Molecular recognition of a DUF86 protein by a helical minibinder

The target was a DUF86 domain-containing protein from Flavobacteriales, and the sequence used may represent a single domain of it. The site was a largely helical surface with adjoining loops, mixing aromatic, polar and charged side chains.

Target sequence: MKNNTKIFLLHILESIEKLEEITATTSKNQFLENWIIQDAILKNFIVIGEAVANIDEEIKQKYSSVNWRGAKSMRNFIVHEYFSVDLNFVWETILETIPSFKKDLSTIIKDFD

Starting minibinder, 69 residues: MLSREKANEKIREALREARSASSRSGRRRRLLRSLAQQLVFYPFLFGDFELPANEEDRRLAEAVFRRYQ

Predicted structure:
Amino acid sequence: MKNNTKIFLLHILESIEKLEEITATTSKNQFLENWIIQDAILKNFIVIGEAVANIDEEIKQKYSSVNWRGAKSMRNFIVHEYFSVDLNFVWETILETIPSFKKDLSTIIKDFD
Amino acid sequence: MLSREKANEKIREALREARSASSRSGRRRRLLRSLAQQLVFYPFLFGDFELPANEEDRRLAEAVFRRYQ
Repeated sequence: MKNNTKIFLLHILESIEKLEEITATTSKNQFLENWIIQDAILKNFIVIGEAVANIDEEIKQKYSSVNWRGAKSMRNFIVHEYFSVDLNFVWETILETIPSFKKDLSTIIKDFD
Repeated sequence: MLSREKANEKIREALREARSASSRSGRRRRLLRSLAQQLVFYPFLFGDFELPANEEDRRLAEAVFRRYQ
């Protein structure tokens, strides 16, 4: 059970690192105008939310300051409304939340060691 | 930078606009989808919603949010 959760946590971290790489090499205007970059970013949010759905509830309750529900809800919105997603919200979410989310996940993964 | 207080204000403003929108389906539908996106992204950023004081607004926000749980 804990071993499976660690695998999903590592998948989330990998997707976060991809999001960071894209934002480090891409401006907001490039993101808004380039469908390849848009799909790459949205796909990684979907991967994050799907992996979150597979994390043990015990771990989510232990680390309840992390917004697990929000990550899953965002994935559900993106999957169902893909062509209506406000890309400005997506970009702001990366800038405002991903650094702290990465830090929280790294802490949880370290606690598994 | 977004704050929890600013985010709650934006949600309240979106609820007012959706409630006051005419019955014209195109505009109201776009307002409700925009509200849904705000309700989905803001809890990801800030945790739980601050519940609207107005009961009609609470029911609308809950119904919209529930679609993406």

All structures and outcomes here were computed, with a structure prediction model standing in for any assay. Each round introduced mutations into the best binder so far, called the reference, and compared the variant with it. The first reference was the starting design, which could not be placed on the target with confidence.

In round 1, F41Y, when placed in the reference, shifted predicted binding unfavorably. The mutation added a hydroxyl to an aromatic ring in the binder's second helix. Neither version had a reliable pose, so no contact could account for the loss.

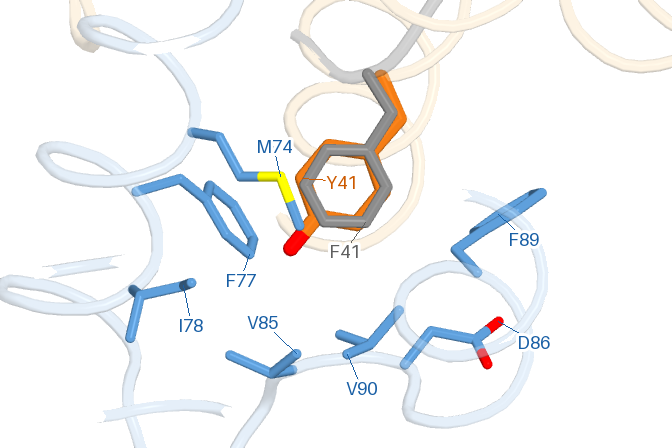
F41Y near target Met74, Phe77 and Phe89, with the old side chain in gray, the new one in orange and target residues in blue. Here and below, any dashes link polar atoms that lie close in one sampled model; some don't hold up in repeat predictions, and the text doesn't count them.

Round 2 paired F41L with F65P, and the predictions read as a probable loss in affinity. Proline in the third helix might have disturbed the backbone, but the placement remained uncertain and the two effects could not be separated.

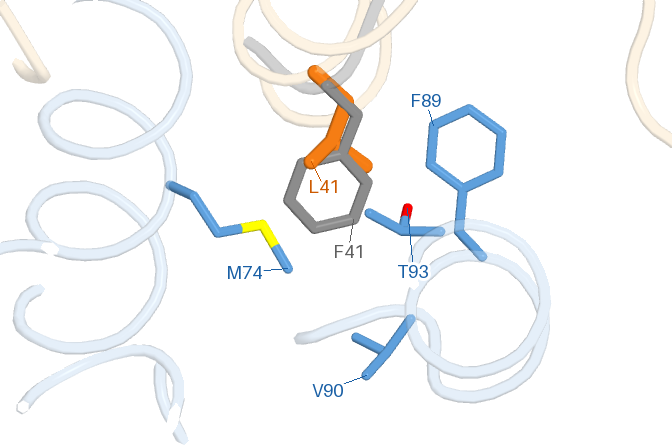
F41L with target Met74, Phe89, Val90 and Thr93.

When Y68Q was introduced in round 3, the complex was predicted to be weaker. A ring near the binder's C-terminus gave way to a flexible amide, again without a dependable pose to interpret.

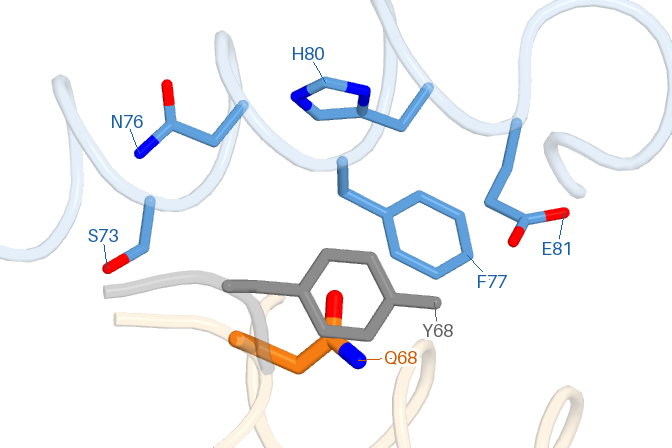
Y68Q with target Asn76, Phe77 and Glu81.

For Q37M, in round 4, the model indicated impaired binding. A polar side chain in the second helix became a nonpolar one of similar length, and the docking stayed unresolved.

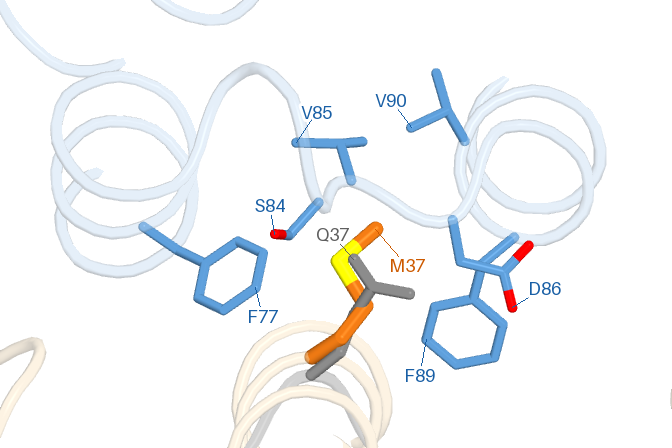
Q37M with target Phe77, Asp86 and Phe89.

With Q37S in round 5, the binder's engagement was expected to be roughly preserved. The shorter polar side chain still yielded no trustworthy pose, and the starting design remained the reference.

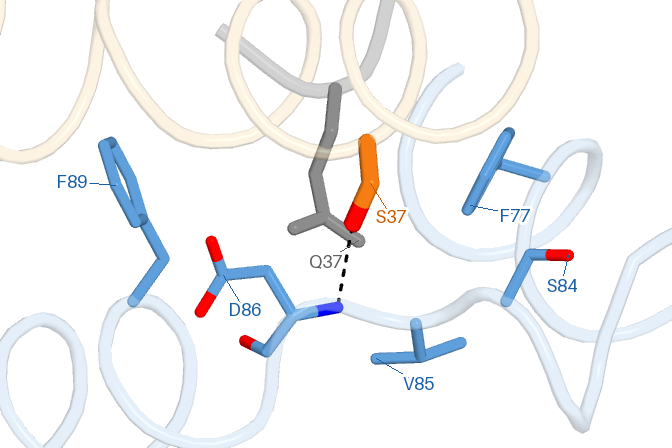
Q37S with target Phe77, Ser84 and Asp86.

The L15A variant of round 6 was a better predicted binder than the reference and replaced it. Ala15, in the first helix, made no persistent contact with the target, yet the complex now had a defined pose. The benefit was presumably indirect, perhaps a change in how the binder's helices settled together.

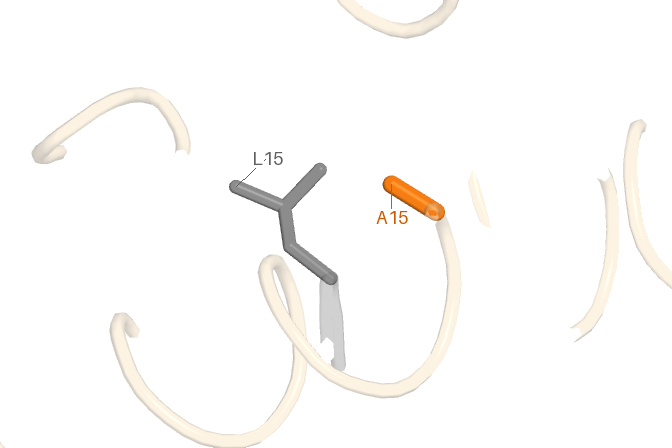
L15A, with no target residue near enough to be drawn.

In round 7, F41L shifted computed binding unfavorably. The binder's Phe41 had rested against target Met74, Phe77, Phe89 and Val90, and with leucine the pose became uncertain. This hydrophobic patch appeared to prefer a broad ring to a smaller, branched side chain.

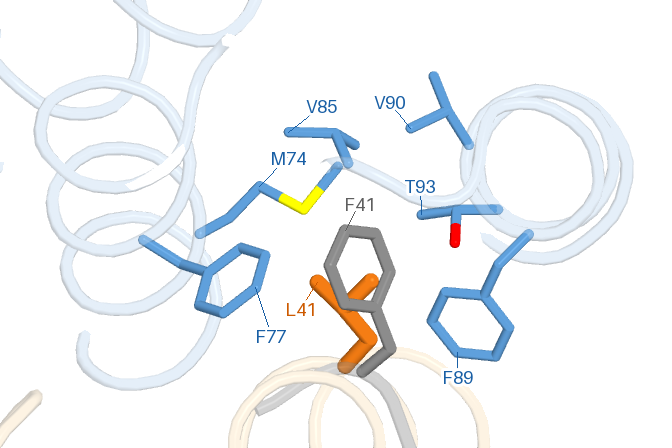
F41L with target Met74, Phe77, Phe89 and Val90.

Round 8 combined F41Y with L45R, for a probable large gain in predicted affinity, and both were carried forward. Of the target residues that Phe41 had touched, Tyr41 kept only Phe89. The binder's Leu45 had lain against target Glu92 and Glu96, whereas Arg45 formed a salt bridge with Glu96, putting a positive charge beside an acidic surface. The binder's Phe44 also gained a backbone hydrogen bond to target Asn67 and contact with Phe101. Charge pairing was a plausible contributor, but neither mutation was tested alone in this background.

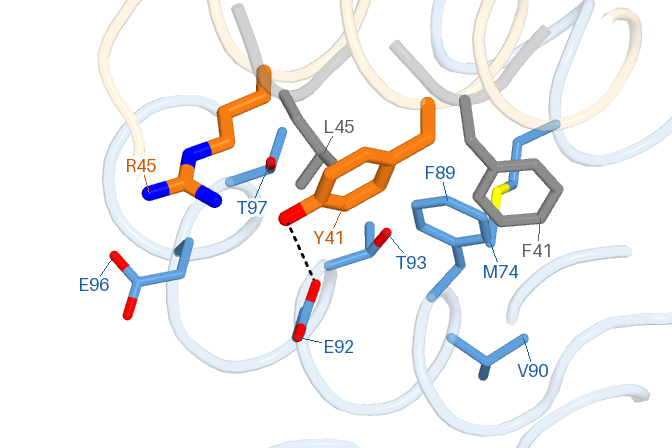
F41Y and L45R with target Phe89, Glu92 and Glu96.

When Q38I and Y68Q were introduced in round 9, the modelled complex was far weaker and lost its defined pose. The binder's Gln38 had only grazed target Phe89. Its Tyr68 had made backbone hydrogen bonds with target Ser73 and Asn76, leaned on Asn76, Phe77 and Glu81, and hydrogen bonded to Glu81. Those contacts and round 3 made the missing tyrosine the likelier cause, although Q38I could not be excluded.

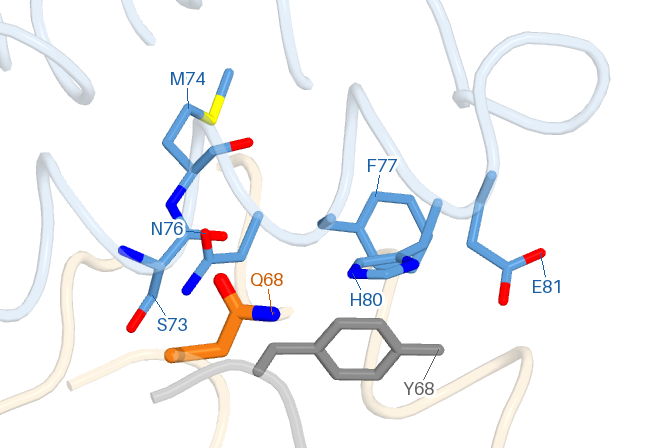
Y68Q, overlaid on the earlier design's pose, with target Ser73, Asn76, Phe77 and Glu81.

For R33H, in round 10, the model indicated greatly impaired binding. The binder's Arg33, in the second helix, had formed a salt bridge with target Glu81 and a hydrogen bond with Ser84. Histidine kept the hydrogen bond and touched Phe77 and Glu81, but the salt bridge went, as did the packing of binder Tyr68 against Glu81. The rigid polar ring may have fitted poorly in this corner.

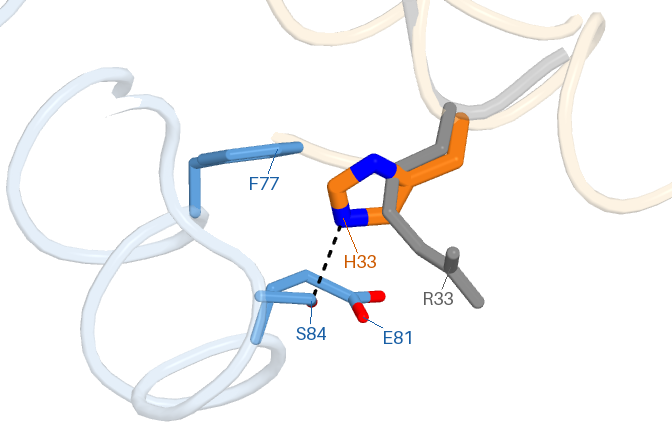
R33H with target Phe77, Glu81 and Ser84.

With Q37A and F65W in round 11, engagement was expected to stay about the same, and neither was kept. Ala37 retained target Phe77 and Phe89 but gave up glutamine's contacts with Val85 and Asp86, including a hydrogen bond to the Asp86 backbone. Trp65 lay against target Arg69 as Phe65 had. The binder's Tyr41 newly reached target Phe77, and its Tyr68 reached His80, so gains may have offset losses.

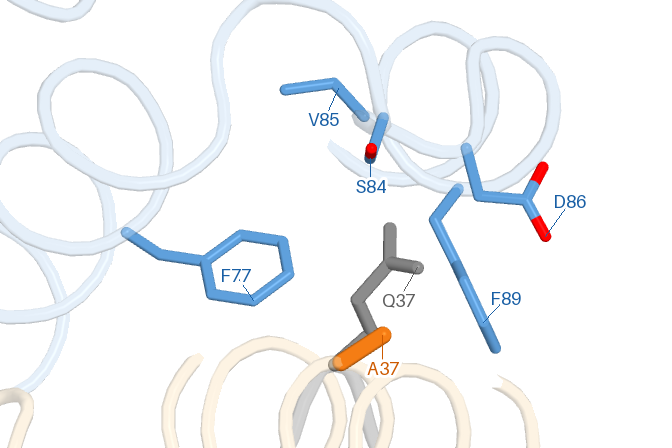
Q37A with target Phe77, Val85, Asp86 and Phe89.

The Y41L variant of round 12 was a far worse predicted binder than the reference. Leucine kept target Phe89 and added Met74, and binder Arg45 gained a salt bridge with Glu92. However, the binder lost the backbone bond from Phe44 to target Asn67, along with the packing of Tyr68 on target Asn76 and of Gln69 on target Arg69. As in round 7, a ring at position 41 seemed to help seat the whole binder.

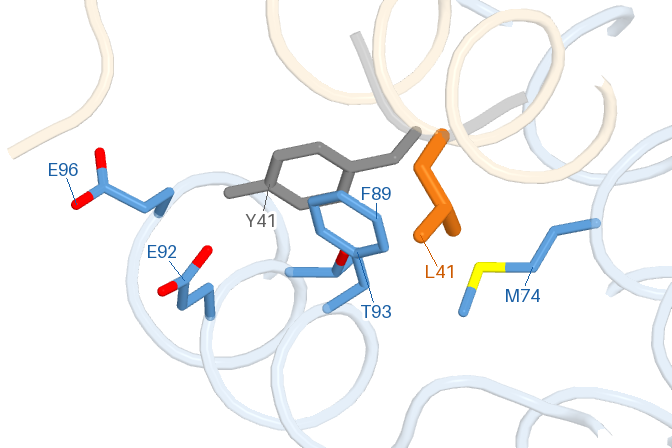
Y41L with target Met74, Phe89 and Glu92.

In round 13, V40I left predicted binding about where it was and was not retained. The slightly larger side chain in the second helix met the same target residues, Ser73, Met74 and Phe77. Binder Gln38 gained packing on target Phe89, while the Phe44 bond to Asn67 and the Tyr68 packing on Asn76 disappeared. The extra carbon apparently fitted without net benefit.

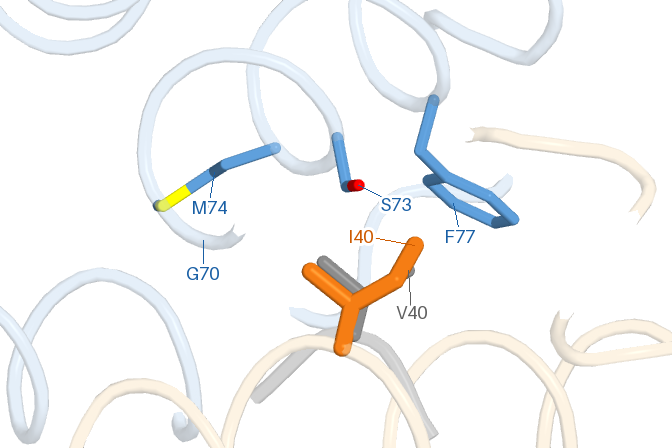
V40I with target Ser73, Met74 and Phe77.

Round 14 tested R33L, which read as a probable gain in computed affinity and became the reference. Leucine gave up the salt bridge to target Glu81 and the hydrogen bond to Ser84, and instead lay against Phe77 and Glu81. Loss of the salt bridge was therefore unlikely to explain the histidine result by itself. An aliphatic side chain seemed to cover the Phe77 ring more suitably, while sparing the Tyr68 contact that histidine had displaced.

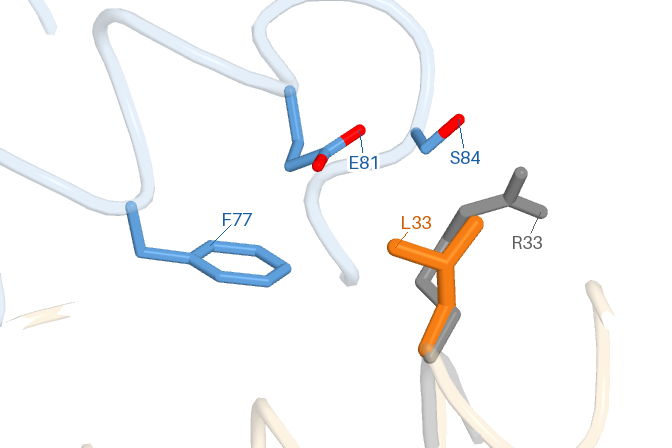
R33L with target Phe77, Glu81 and Ser84.

When F46W and Q69E were introduced in round 15, the predicted complex was much weaker, with no reliable pose. The binder's Phe46, in the second helix, had made no lasting target contact. Its terminal Gln69 had touched target Arg69 and hydrogen bonded to Ser73 and, through backbone, to Asn76. Glutamate might have been expected to suit the nearby arginine, but the pairing obscured its own effect.

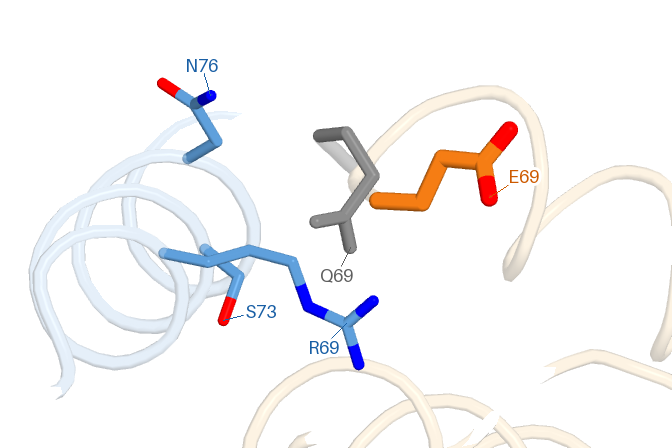
Q69E with target Arg69, Ser73 and Asn76.

For Q37M, in round 16, the model indicated severely impaired binding. The binder's Gln37 had nestled among target Phe77, Val85, Asp86 and Phe89, hydrogen bonding to the backbone of Ser84 and Asp86. With methionine, the pose became uncertain. Since serine and alanine had been tolerated in earlier settings, the likely problem was a long side chain occupying this space without satisfying the loop's polar groups.

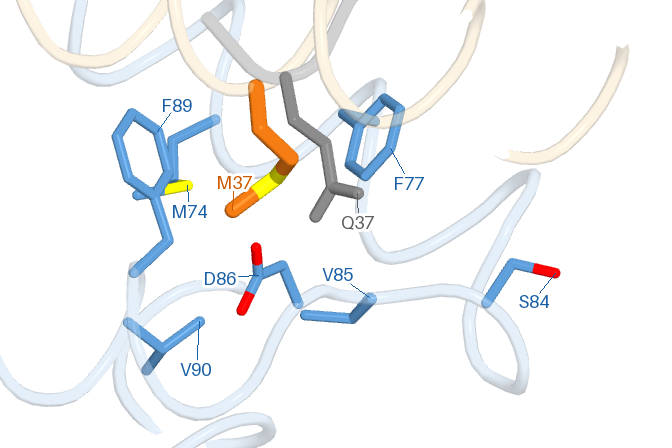
Q37M with target Phe77, Ser84, Val85, Asp86 and Phe89.

With F46W alone in round 17, engagement was expected to be greatly impaired. The defined pose vanished although Phe46 had no regular partner on the target, so the contacts offered no explanation. The larger ring may have disturbed the binder's own packing. It could also have accounted for round 15, leaving Q69E unjudged.

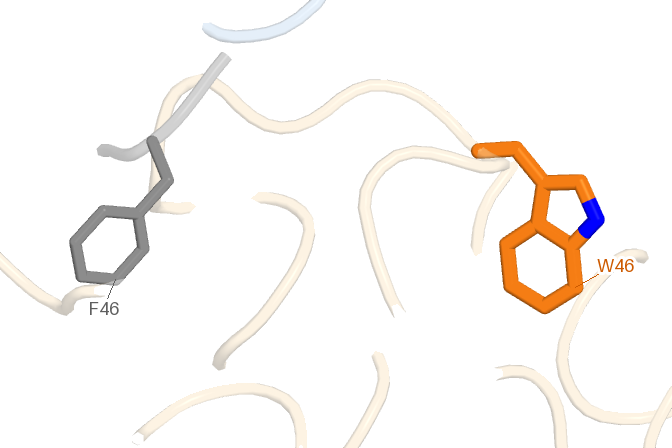
F46W, overlaid on the earlier design's pose, with no target residue near enough to be drawn.

The R45N variant of round 18 was a far worse predicted binder than the reference. Asparagine exchanged the salt bridge with target Glu96 for a hydrogen bond to Thr97. Binder Phe44 gained contact with target Phe45, but binder Tyr42 left target Phe89 and binder Gln69 left target Arg69. The result suggested that arginine's reach and charge mattered here.

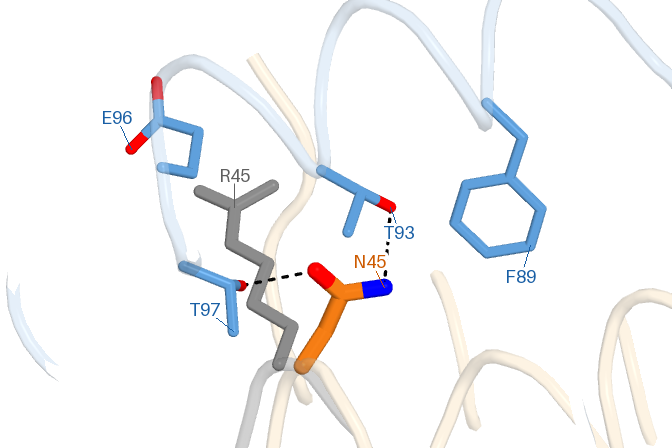
R45N with target Thr93, Glu96 and Thr97.

The best design was thus the round 14 variant, carrying L15A, R33L, F41Y and L45R. It had a confidently modelled interface and was predicted to bind far better than the start.

Final minibinder: MLSREKANEKIREAAREARSASSRSGRRRRLLLSLAQQLVYYPFRFGDFELPANEEDRRLAEAVFRRYQ

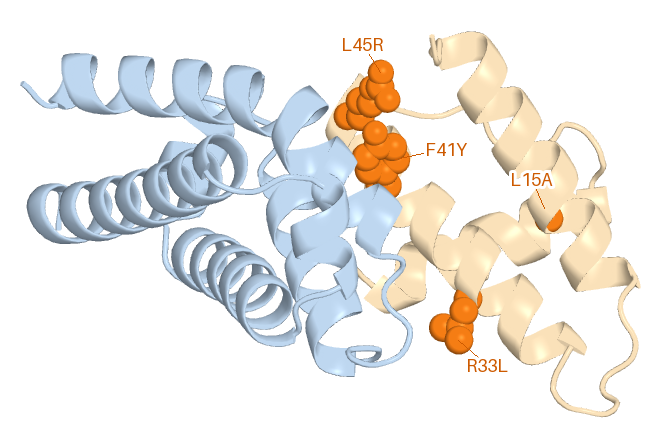
The whole final complex, with the target in pale blue, the binder in pale orange and side chains that differ from the start as orange spheres.

Overall, the predictions favored a binder whose second helix covered the target's hydrophobic surface. Binder Leu33, Ala36 and Val40 lay over target Phe77, while Tyr41 and Tyr42 met Phe89. Binder Phe44, which was never varied, reached target Gly70, Ala71, Met74, Thr93, Thr97 and Phe101. Polar contacts bordered this core: binder Arg45 paired with target Glu96, Arg29 with Glu81, and Gln37 with the backbone of Ser84 and Asp86. The backbone of binder Pro43 and Phe44 bonded to target Asn67, and the binder's Tyr68 and Gln69 held target Ser73 and Asn76.

The favored side chains were leucine at binder position 33, glutamine or possibly a small residue at 37, valine or isoleucine at 40, an aromatic ring at 41, a long positive side chain at 45 and tyrosine at 68. The predictions argued against histidine at 33, methionine at 37, leucine at 41, asparagine at 45 and glutamine at 68. Away from the contact surface, they preferred alanine to leucine at 15 and phenylalanine to tryptophan at 46.